# Mutating a minibinder against a Rap1a/Tai family immunity protein

The target is a Rap1a/Tai family immunity protein from Polynucleobacter.

Target sequence: MNALYFLQSLRRAAFLFVASGAITTSALAQTPLPNSDASTAAFVALCQNRADVEAQNFCFGFGEGVYQAHVMQRGPNAKSTICVPKGMSRDTVLSEFLVWTQARPQYNGDYAAKTIIRFLSSRYPCAKTK

Starting binder: MSKYEEQEKQIKEKFEKYLGSKEKADELWEKIEKFIKEMRKTKSAEEAFAELAKEAFKFKNGLAGNLILAFAIILNKIEEEQ

Computed backbone of the complex, before any changes:
Amino acid sequence: MNALYFLQSLRRAAFLFVASGAITTSALAQTPLPNSDASTAAFVALCQNRADVEAQNFCFGFGEGVYQAHVMQRGPNAKSTICVPKGMSRDTVLSEFLVWTQARPQYNGDYAAKTIIRFLSSRYPCAKTK
Amino acid sequence: MSKYEEQEKQIKEKFEKYLGSKEKADELWEKIEKFIKEMRKTKSAEEAFAELAKEAFKFKNGLAGNLILAFAIILNKIEEEQ
Repeated sequence: MNALYFLQSLRRAAFLFVASGAITTSALAQTPLPNSDASTAAFVALCQNRADVEAQNFCFGFGEGVYQAHVMQRGPNAKSTICVPKGMSRDTVLSEFLVWTQARPQYNGDYAAKTIIRFLSSRYPCAKTK
Repeated sequence: MSKYEEQEKQIKEKFEKYLGSKEKADELWEKIEKFIKEMRKTKSAEEAFAELAKEAFKFKNGLAGNLILAFAIILNKIEEEQ
């Protein structure tokens, strides 16, 4: 009842605004993909559609949100464990993520957010000589 | 202005594009804030974000991506204010 109910209420409110505002652009063309379990495989399959602007925007927002939530969980005084170089484009980061996960099919069943953090930690470690 | 204020502004601009007006974008932001504060009464910030991320995968469009980013930004603001 608690958090699932509130999530569903927000989801309804957010998408009712979309529907009433514009809708329909067949926003319904946004039906869930077959692999809608938030897995790494589902995220990769969606984000490989580099020409699909809506899919790319989802992938950029989702990845950035996952990163920001990770920073929050460390607390305000925690040391960074992920140090993305300044000037790195999010298109480059996404491209590297996709290549990295193709080489690591053992993560395909993991939650995408977990795999994203694993990638960022591995690819962009903070310098202090590992 | 804080780093969160600039991100909030940019996300609201994207909401405005999807919703057709600044008033609707501001209302959506306020509803998200209220929803997150309510979830945080019974869930950790990590748990709240994880549930929203799973819901966003059902829609897979730019609005859903911006909702997830808005969630993370608002969770950070709330934790900082505590």

All structures here are computer models, and every effect on binding is predicted from them rather than measured.

## L to D at position 69

Binder L69, in helix 4, lies against target E64 and G65. With aspartate, the modelled interface deteriorates, and the starting design remains the template. The candidate has no reliable pose, perhaps because a negative charge replaces a nonpolar contact beside acidic E64.

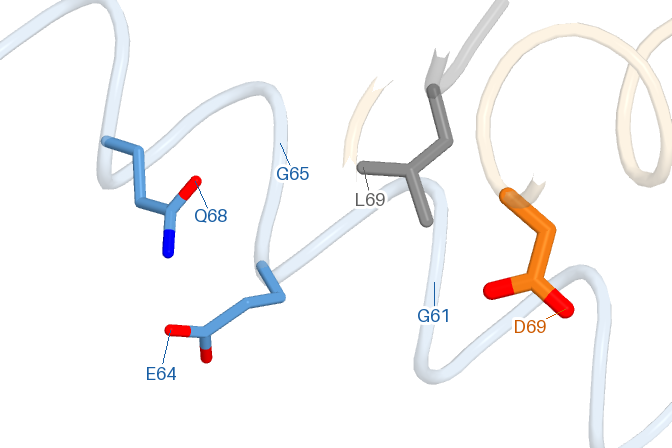
L to D at 69 near target E64 and G65, with the old side chain gray, the new one orange and target residues blue. Only one of the repeated predictions is pictured each time, with dashes for its possible hydrogen bonds; the description keeps to bonds found in a majority of the models.

## G to V at position 65

Binder G65, in helix 4, grazes target N57, F58, G61 and F62. Predicted binding is weaker with valine. No convincing complex emerges, suggesting too little room here for a side chain.

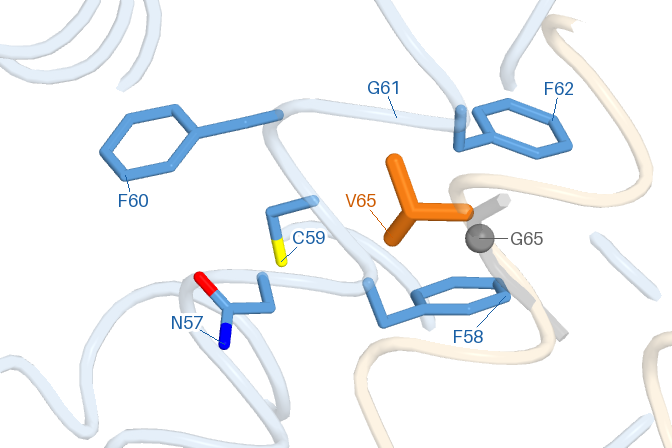
G to V at 65, overlaid on the template's pose, near target N57, F58, G61 and F62.

## K to N at position 60

K60, in the binder loop before helix 4, rests on target L33 and L46. Asparagine is predicted to destabilize the complex. The binder's placement becomes uncertain; lysine's reach, its charge or both may matter.

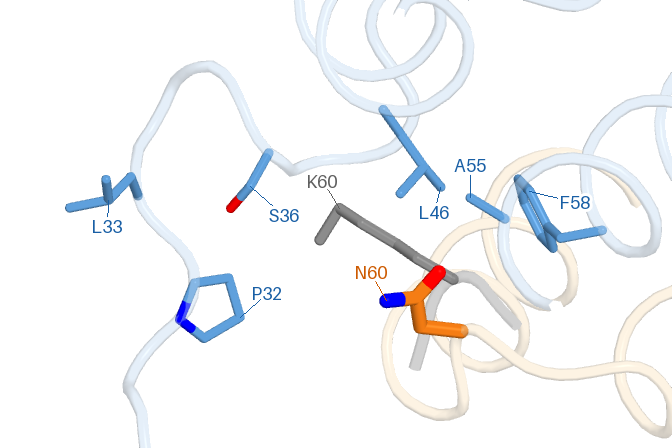
K to N at 60, near target L33 and L46.

## L to F at position 52, A to T at 53, I to V at 73

In binder helix 3, L52 brushes target L7 and A53 contacts target F62; in helix 4, I73 meets target Q68. Predicted binding is essentially unchanged, so the template stays. In a shifted pose, T53 keeps the F62 contact, F52 has no stable partner and V73 skims target M72. Binder K54 gains a hydrogen bond to target Y111, so gains and losses may cancel.

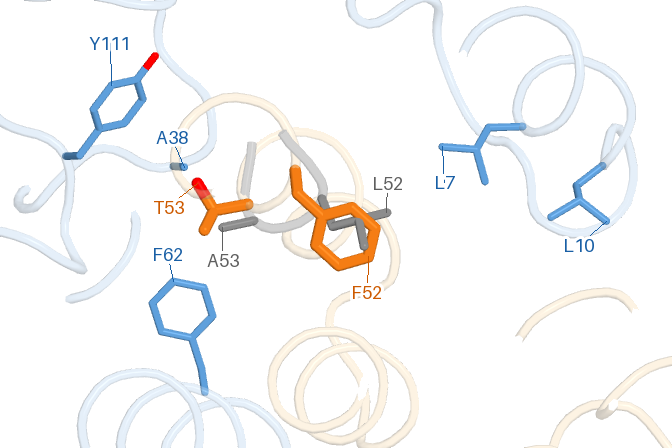
L to F at 52 and A to T at 53, near target L7, F62 and Y111.

## E to F at position 46, K to V at 58, N to F at 61

In binder helix 3, E46 lies on target Q73 and K58 has no regular partner, while loop residue N61 grazes target E54 and F58. The modelled interface deteriorates. The pose is unreliable, and no single one of these polar-to-hydrophobic mutations can be blamed.

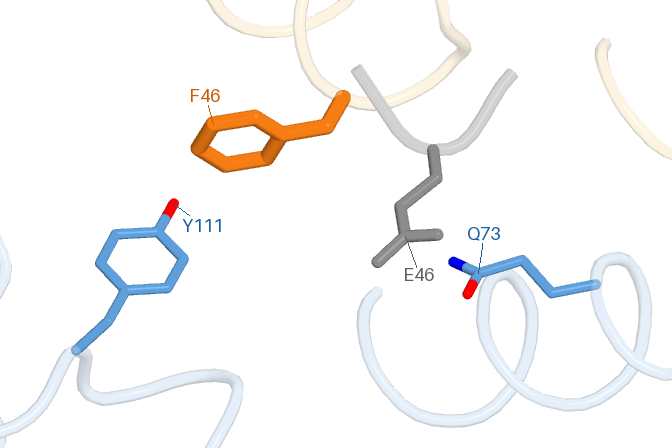
E to F at 46, overlaid on the template's pose, near target Q73 and Y111.

## F to E at position 57

Binder F57, in helix 3, nestles among target A38, A42, F43, F58, F62 and A112. Glutamate gives weaker predicted binding. The model cannot place the binder with confidence, probably because this hydrophobic pocket loses its ring and receives a charge.

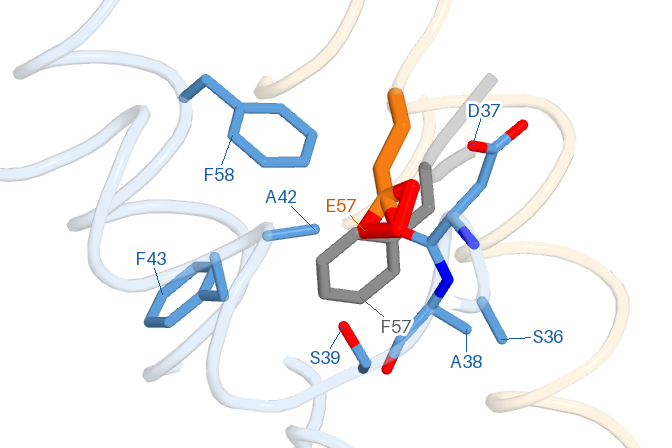
F to E at 57, near target A38, A42, F43 and F58.

## K to E at position 43

Binder K43, in the loop before helix 3, makes no lasting target contact. Reversing its charge is predicted to destabilize the complex. The pose becomes uncertain, which the contacts do not explain.

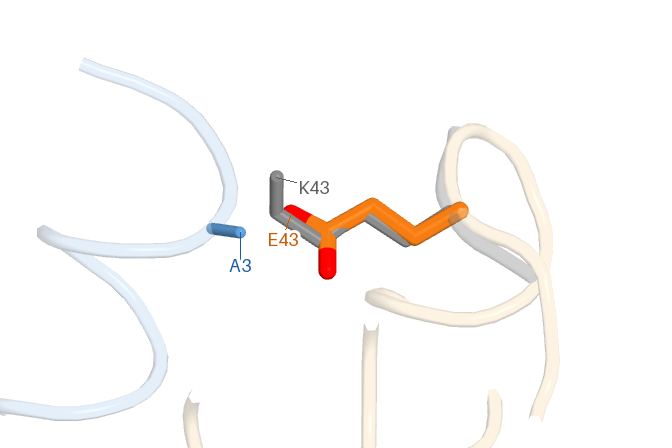
K to E at 43, overlaid on the template's pose, near target A3.

## K to R at position 60

Binder K60 lies across target L33 and L46. With arginine, predicted binding is much stronger, and this candidate becomes the template. R60 keeps both contacts as the pose shifts; binder I68 gains target F58, while binder A53 leaves target F62. Arginine retains length and charge, and its broad, flat tip may fit better, though the contacts alone do not explain so large a gain.

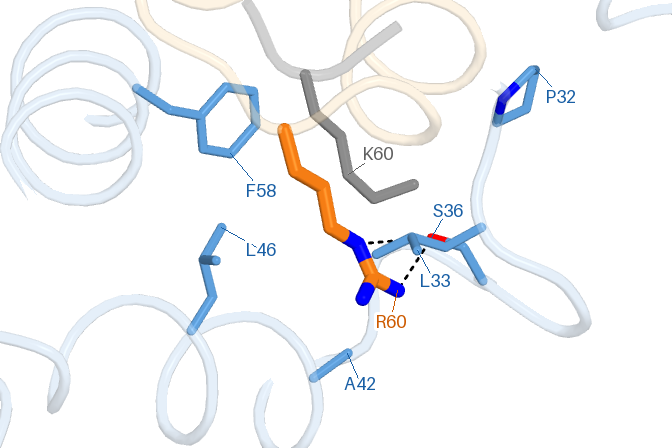
K to R at 60, near target L33, S36 and L46.

## L to F at position 63

Binder L63, in helix 4, only brushes target E54. The modelled interface deteriorates with phenylalanine. The ring does reach target A14, but accommodating its bulk may cost more than that contact returns.

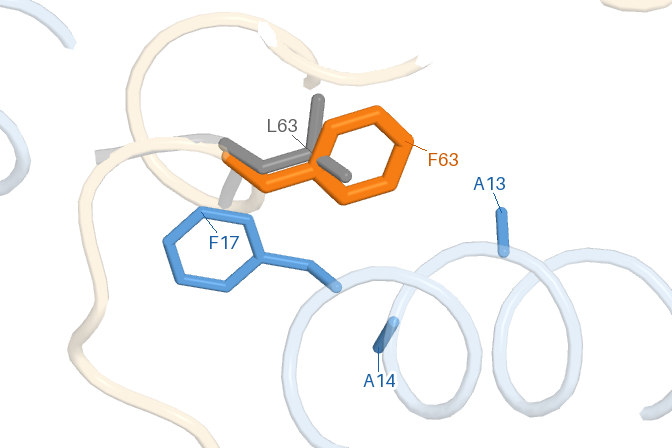
L to F at 63, with the old binder overlaid on the new pose, near target A13, A14 and F17.

## I to V at position 68

Binder I68, in helix 4, sits against target F58 and F62. Valine is predicted to stabilize the complex and is carried forward. V68 keeps only F62, and the pose shifts, parting binder A45 from target M72. A smaller hydrophobic side chain may let the helix settle more comfortably.

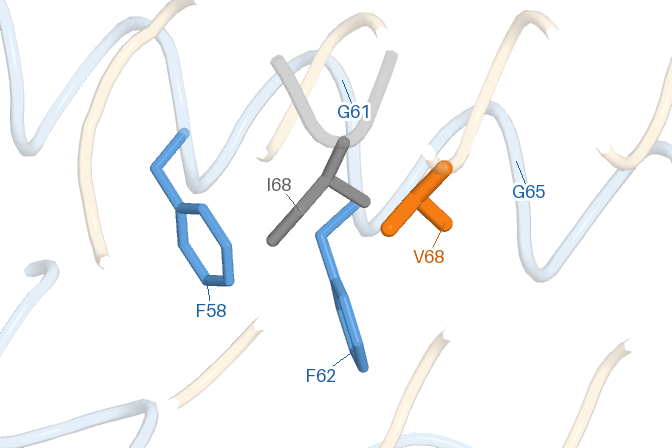
I to V at 68, near target F58, F62 and G65.

## A to M at position 64

Binder A64, in helix 4, contacts target F58. Methionine leaves predicted binding about level and is not adopted. M64 meets the same ring, so its extra length seems tolerated but unproductive.

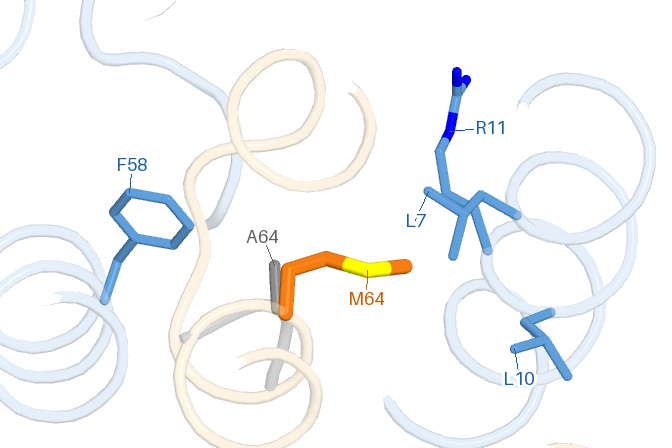
A to M at 64, near target L7, L10 and F58.

## A to L at position 45

Binder A45, in helix 3, lightly touches target Q73. With leucine, the modelled interface deteriorates sharply. L45 finds no steady partner, although binder L75 now reaches target M72. The pose shifts, so the added bulk may act indirectly by disturbing how the helices sit.

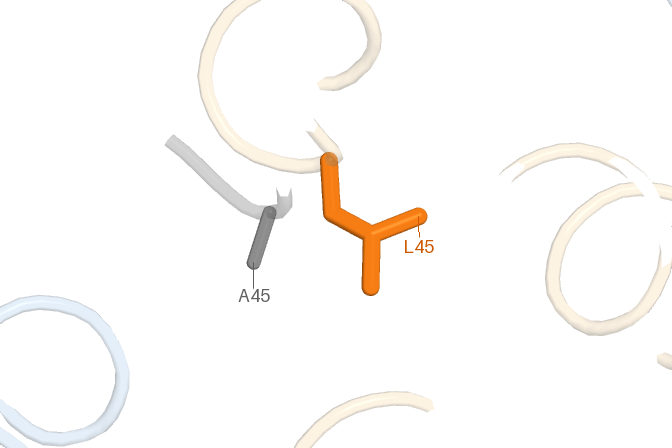
A to L at 45, with no target residue near enough to draw.

## Y to L at position 18, L to N at 52, R to H at 60

Binder Y18, in helix 1, hydrogen-bonds to target E54; binder L52 contacts target L7, and R60 spans target L33 and L46. Predicted binding is much weaker. The pose moves, L18 and N52 make no steady target contact, and H60 retains only L46. Losing the tyrosine hydroxyl, leucine's packing or arginine's reach and charge could each contribute.

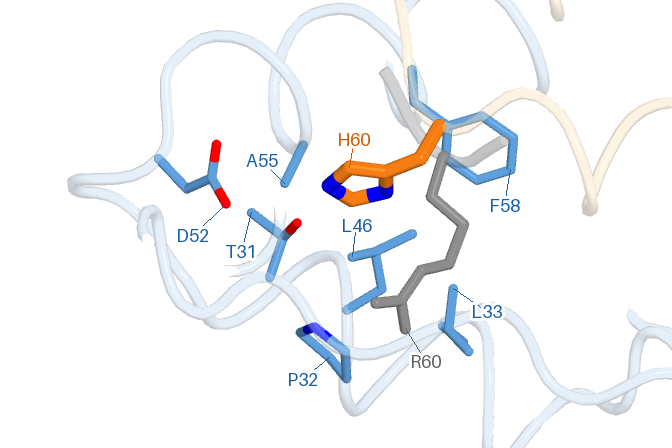
R to H at 60, near target L33, L46 and F58.

## G to P at position 65

Binder G65 lies just within reach of target N57, F58, G61 and F62. Proline is predicted to destabilize the complex severely. As with valine, no dependable pose appears. Both probably crowd a tight spot, and proline also lacks the backbone NH that helices use for hydrogen bonding.

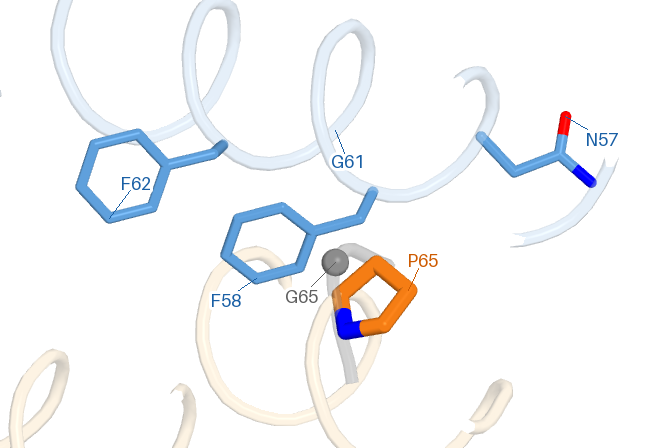
G to P at 65, near target N57, F58, G61 and F62.

## Q to M at position 7, E to Y at 51, F to W at 59

Binder Q7, in helix 1, grazes target Q68. In helix 3, E51 hydrogen-bonds to the backbone of target A3, and F59 rests on target L7. The modelled interface improves, and all three mutations enter the template.

M7 now packs against Q68, Y51 has no steady partner, and W59 lies on target S9 and L10, hydrogen-bonding to S9. As the pose shifts, binder Y4 gains target M72 and R60 loses target L33. Methionine's nonpolar chain and tryptophan's larger ring, with its NH donor, may both help, but neither is tested alone.

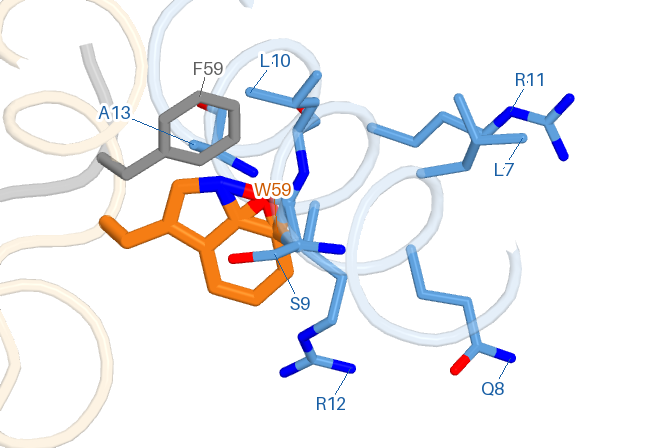
F to W at 59, near target L7, S9 and L10.

## L to F at position 28, F to W at 49, F to L at 57

Binder L28, in helix 2, has no consistent target contact. In helix 3, F49 covers target G65, V66 and A69, and F57 fills the pocket of target D37, A38, A42, F43, F58 and F62. Predicted binding is far weaker, with no trustworthy pose. Tryptophan may overfill its site or leucine underfill the pocket, and F28 could disturb the fold; their effects cannot be separated.

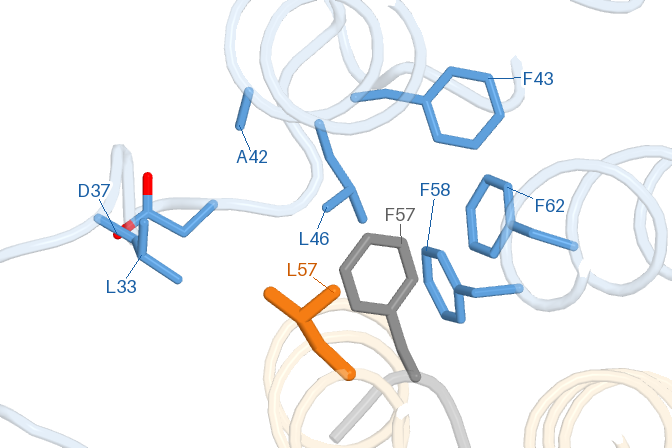
F to L at 57, near target A42, F43, F58 and F62.

## A to V at position 72

Binder A72, in helix 4, faces target G65 and A69. The modelled interface deteriorates markedly with valine. The binder finds no settled position, plausibly because a branched side chain pushes apart helices that meet through small residues.

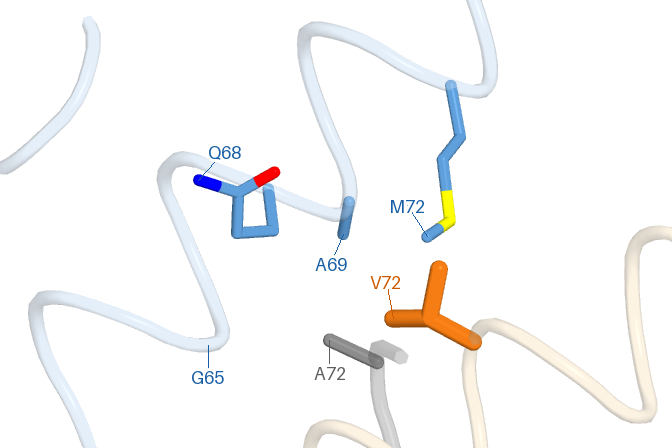
A to V at 72, near target G65, Q68 and A69.

## R to F at position 60

In the current template, binder R60 forms a salt bridge with target D37 and rests on target L46. Phenylalanine is predicted to destabilize the complex greatly. F60 contacts target T31, P32, L33 and L46, but the salt bridge is gone, and the shifted pose separates binder A50 from target Y111 and binder K54 from target A38. Together with asparagine and histidine, this suggests the site prefers a long, positive side chain.

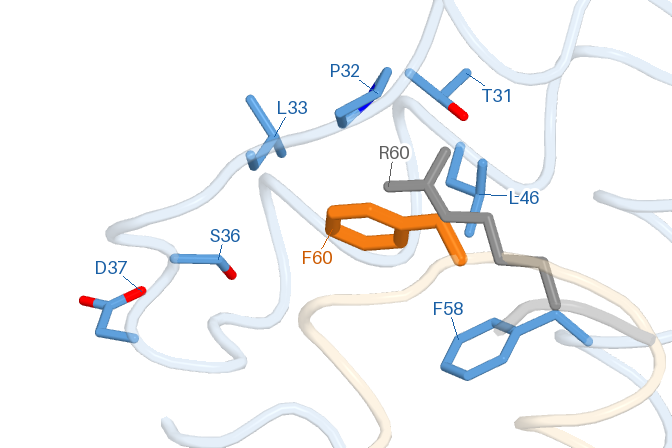
R to F at 60, near target P32, L33, D37 and L46.

## The final design

The best design carries Q to M at position 7, E to Y at 51, F to W at 59, K to R at 60 and I to V at 68. Its interface is confidently modelled, and predicted binding is much stronger than at the start.

Final binder: MSKYEEMEKQIKEKFEKYLGSKEKADELWEKIEKFIKEMRKTKSAEEAFAYLAKEAFKWRNGLAGNLVLAFAIILNKIEEEQ

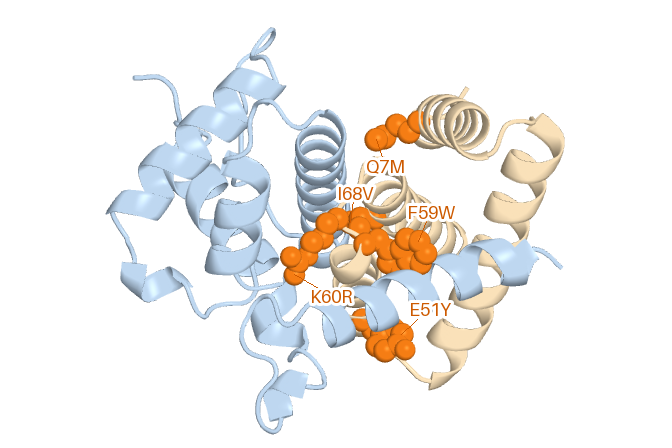
The final complex, with the target pale blue, the binder pale orange and mutated side chains as orange spheres.

## What this target wants from a binder

The predictions favor an interface carried by binder helices 3 and 4 and the loop between them. They support phenylalanine at 57 in the pocket around target F43, F58 and F62, and arginine at 60 beside target D37 and L46. Along the target helix from F58 to A69, they favor a close fit: glycine at binder position 65, alanine at 72, valine at 68 and leucine at 69. Binder F49, W59 and M7 add packing, though their support comes only from combined mutations.

The models disfavor negative charge at binder positions 43, 57 and 69, extra bulk at 45, 63, 65 and 72, and short or uncharged side chains at 60. A new contact alone does not ensure stronger predicted binding; the side chain must also suit the space and charge around it.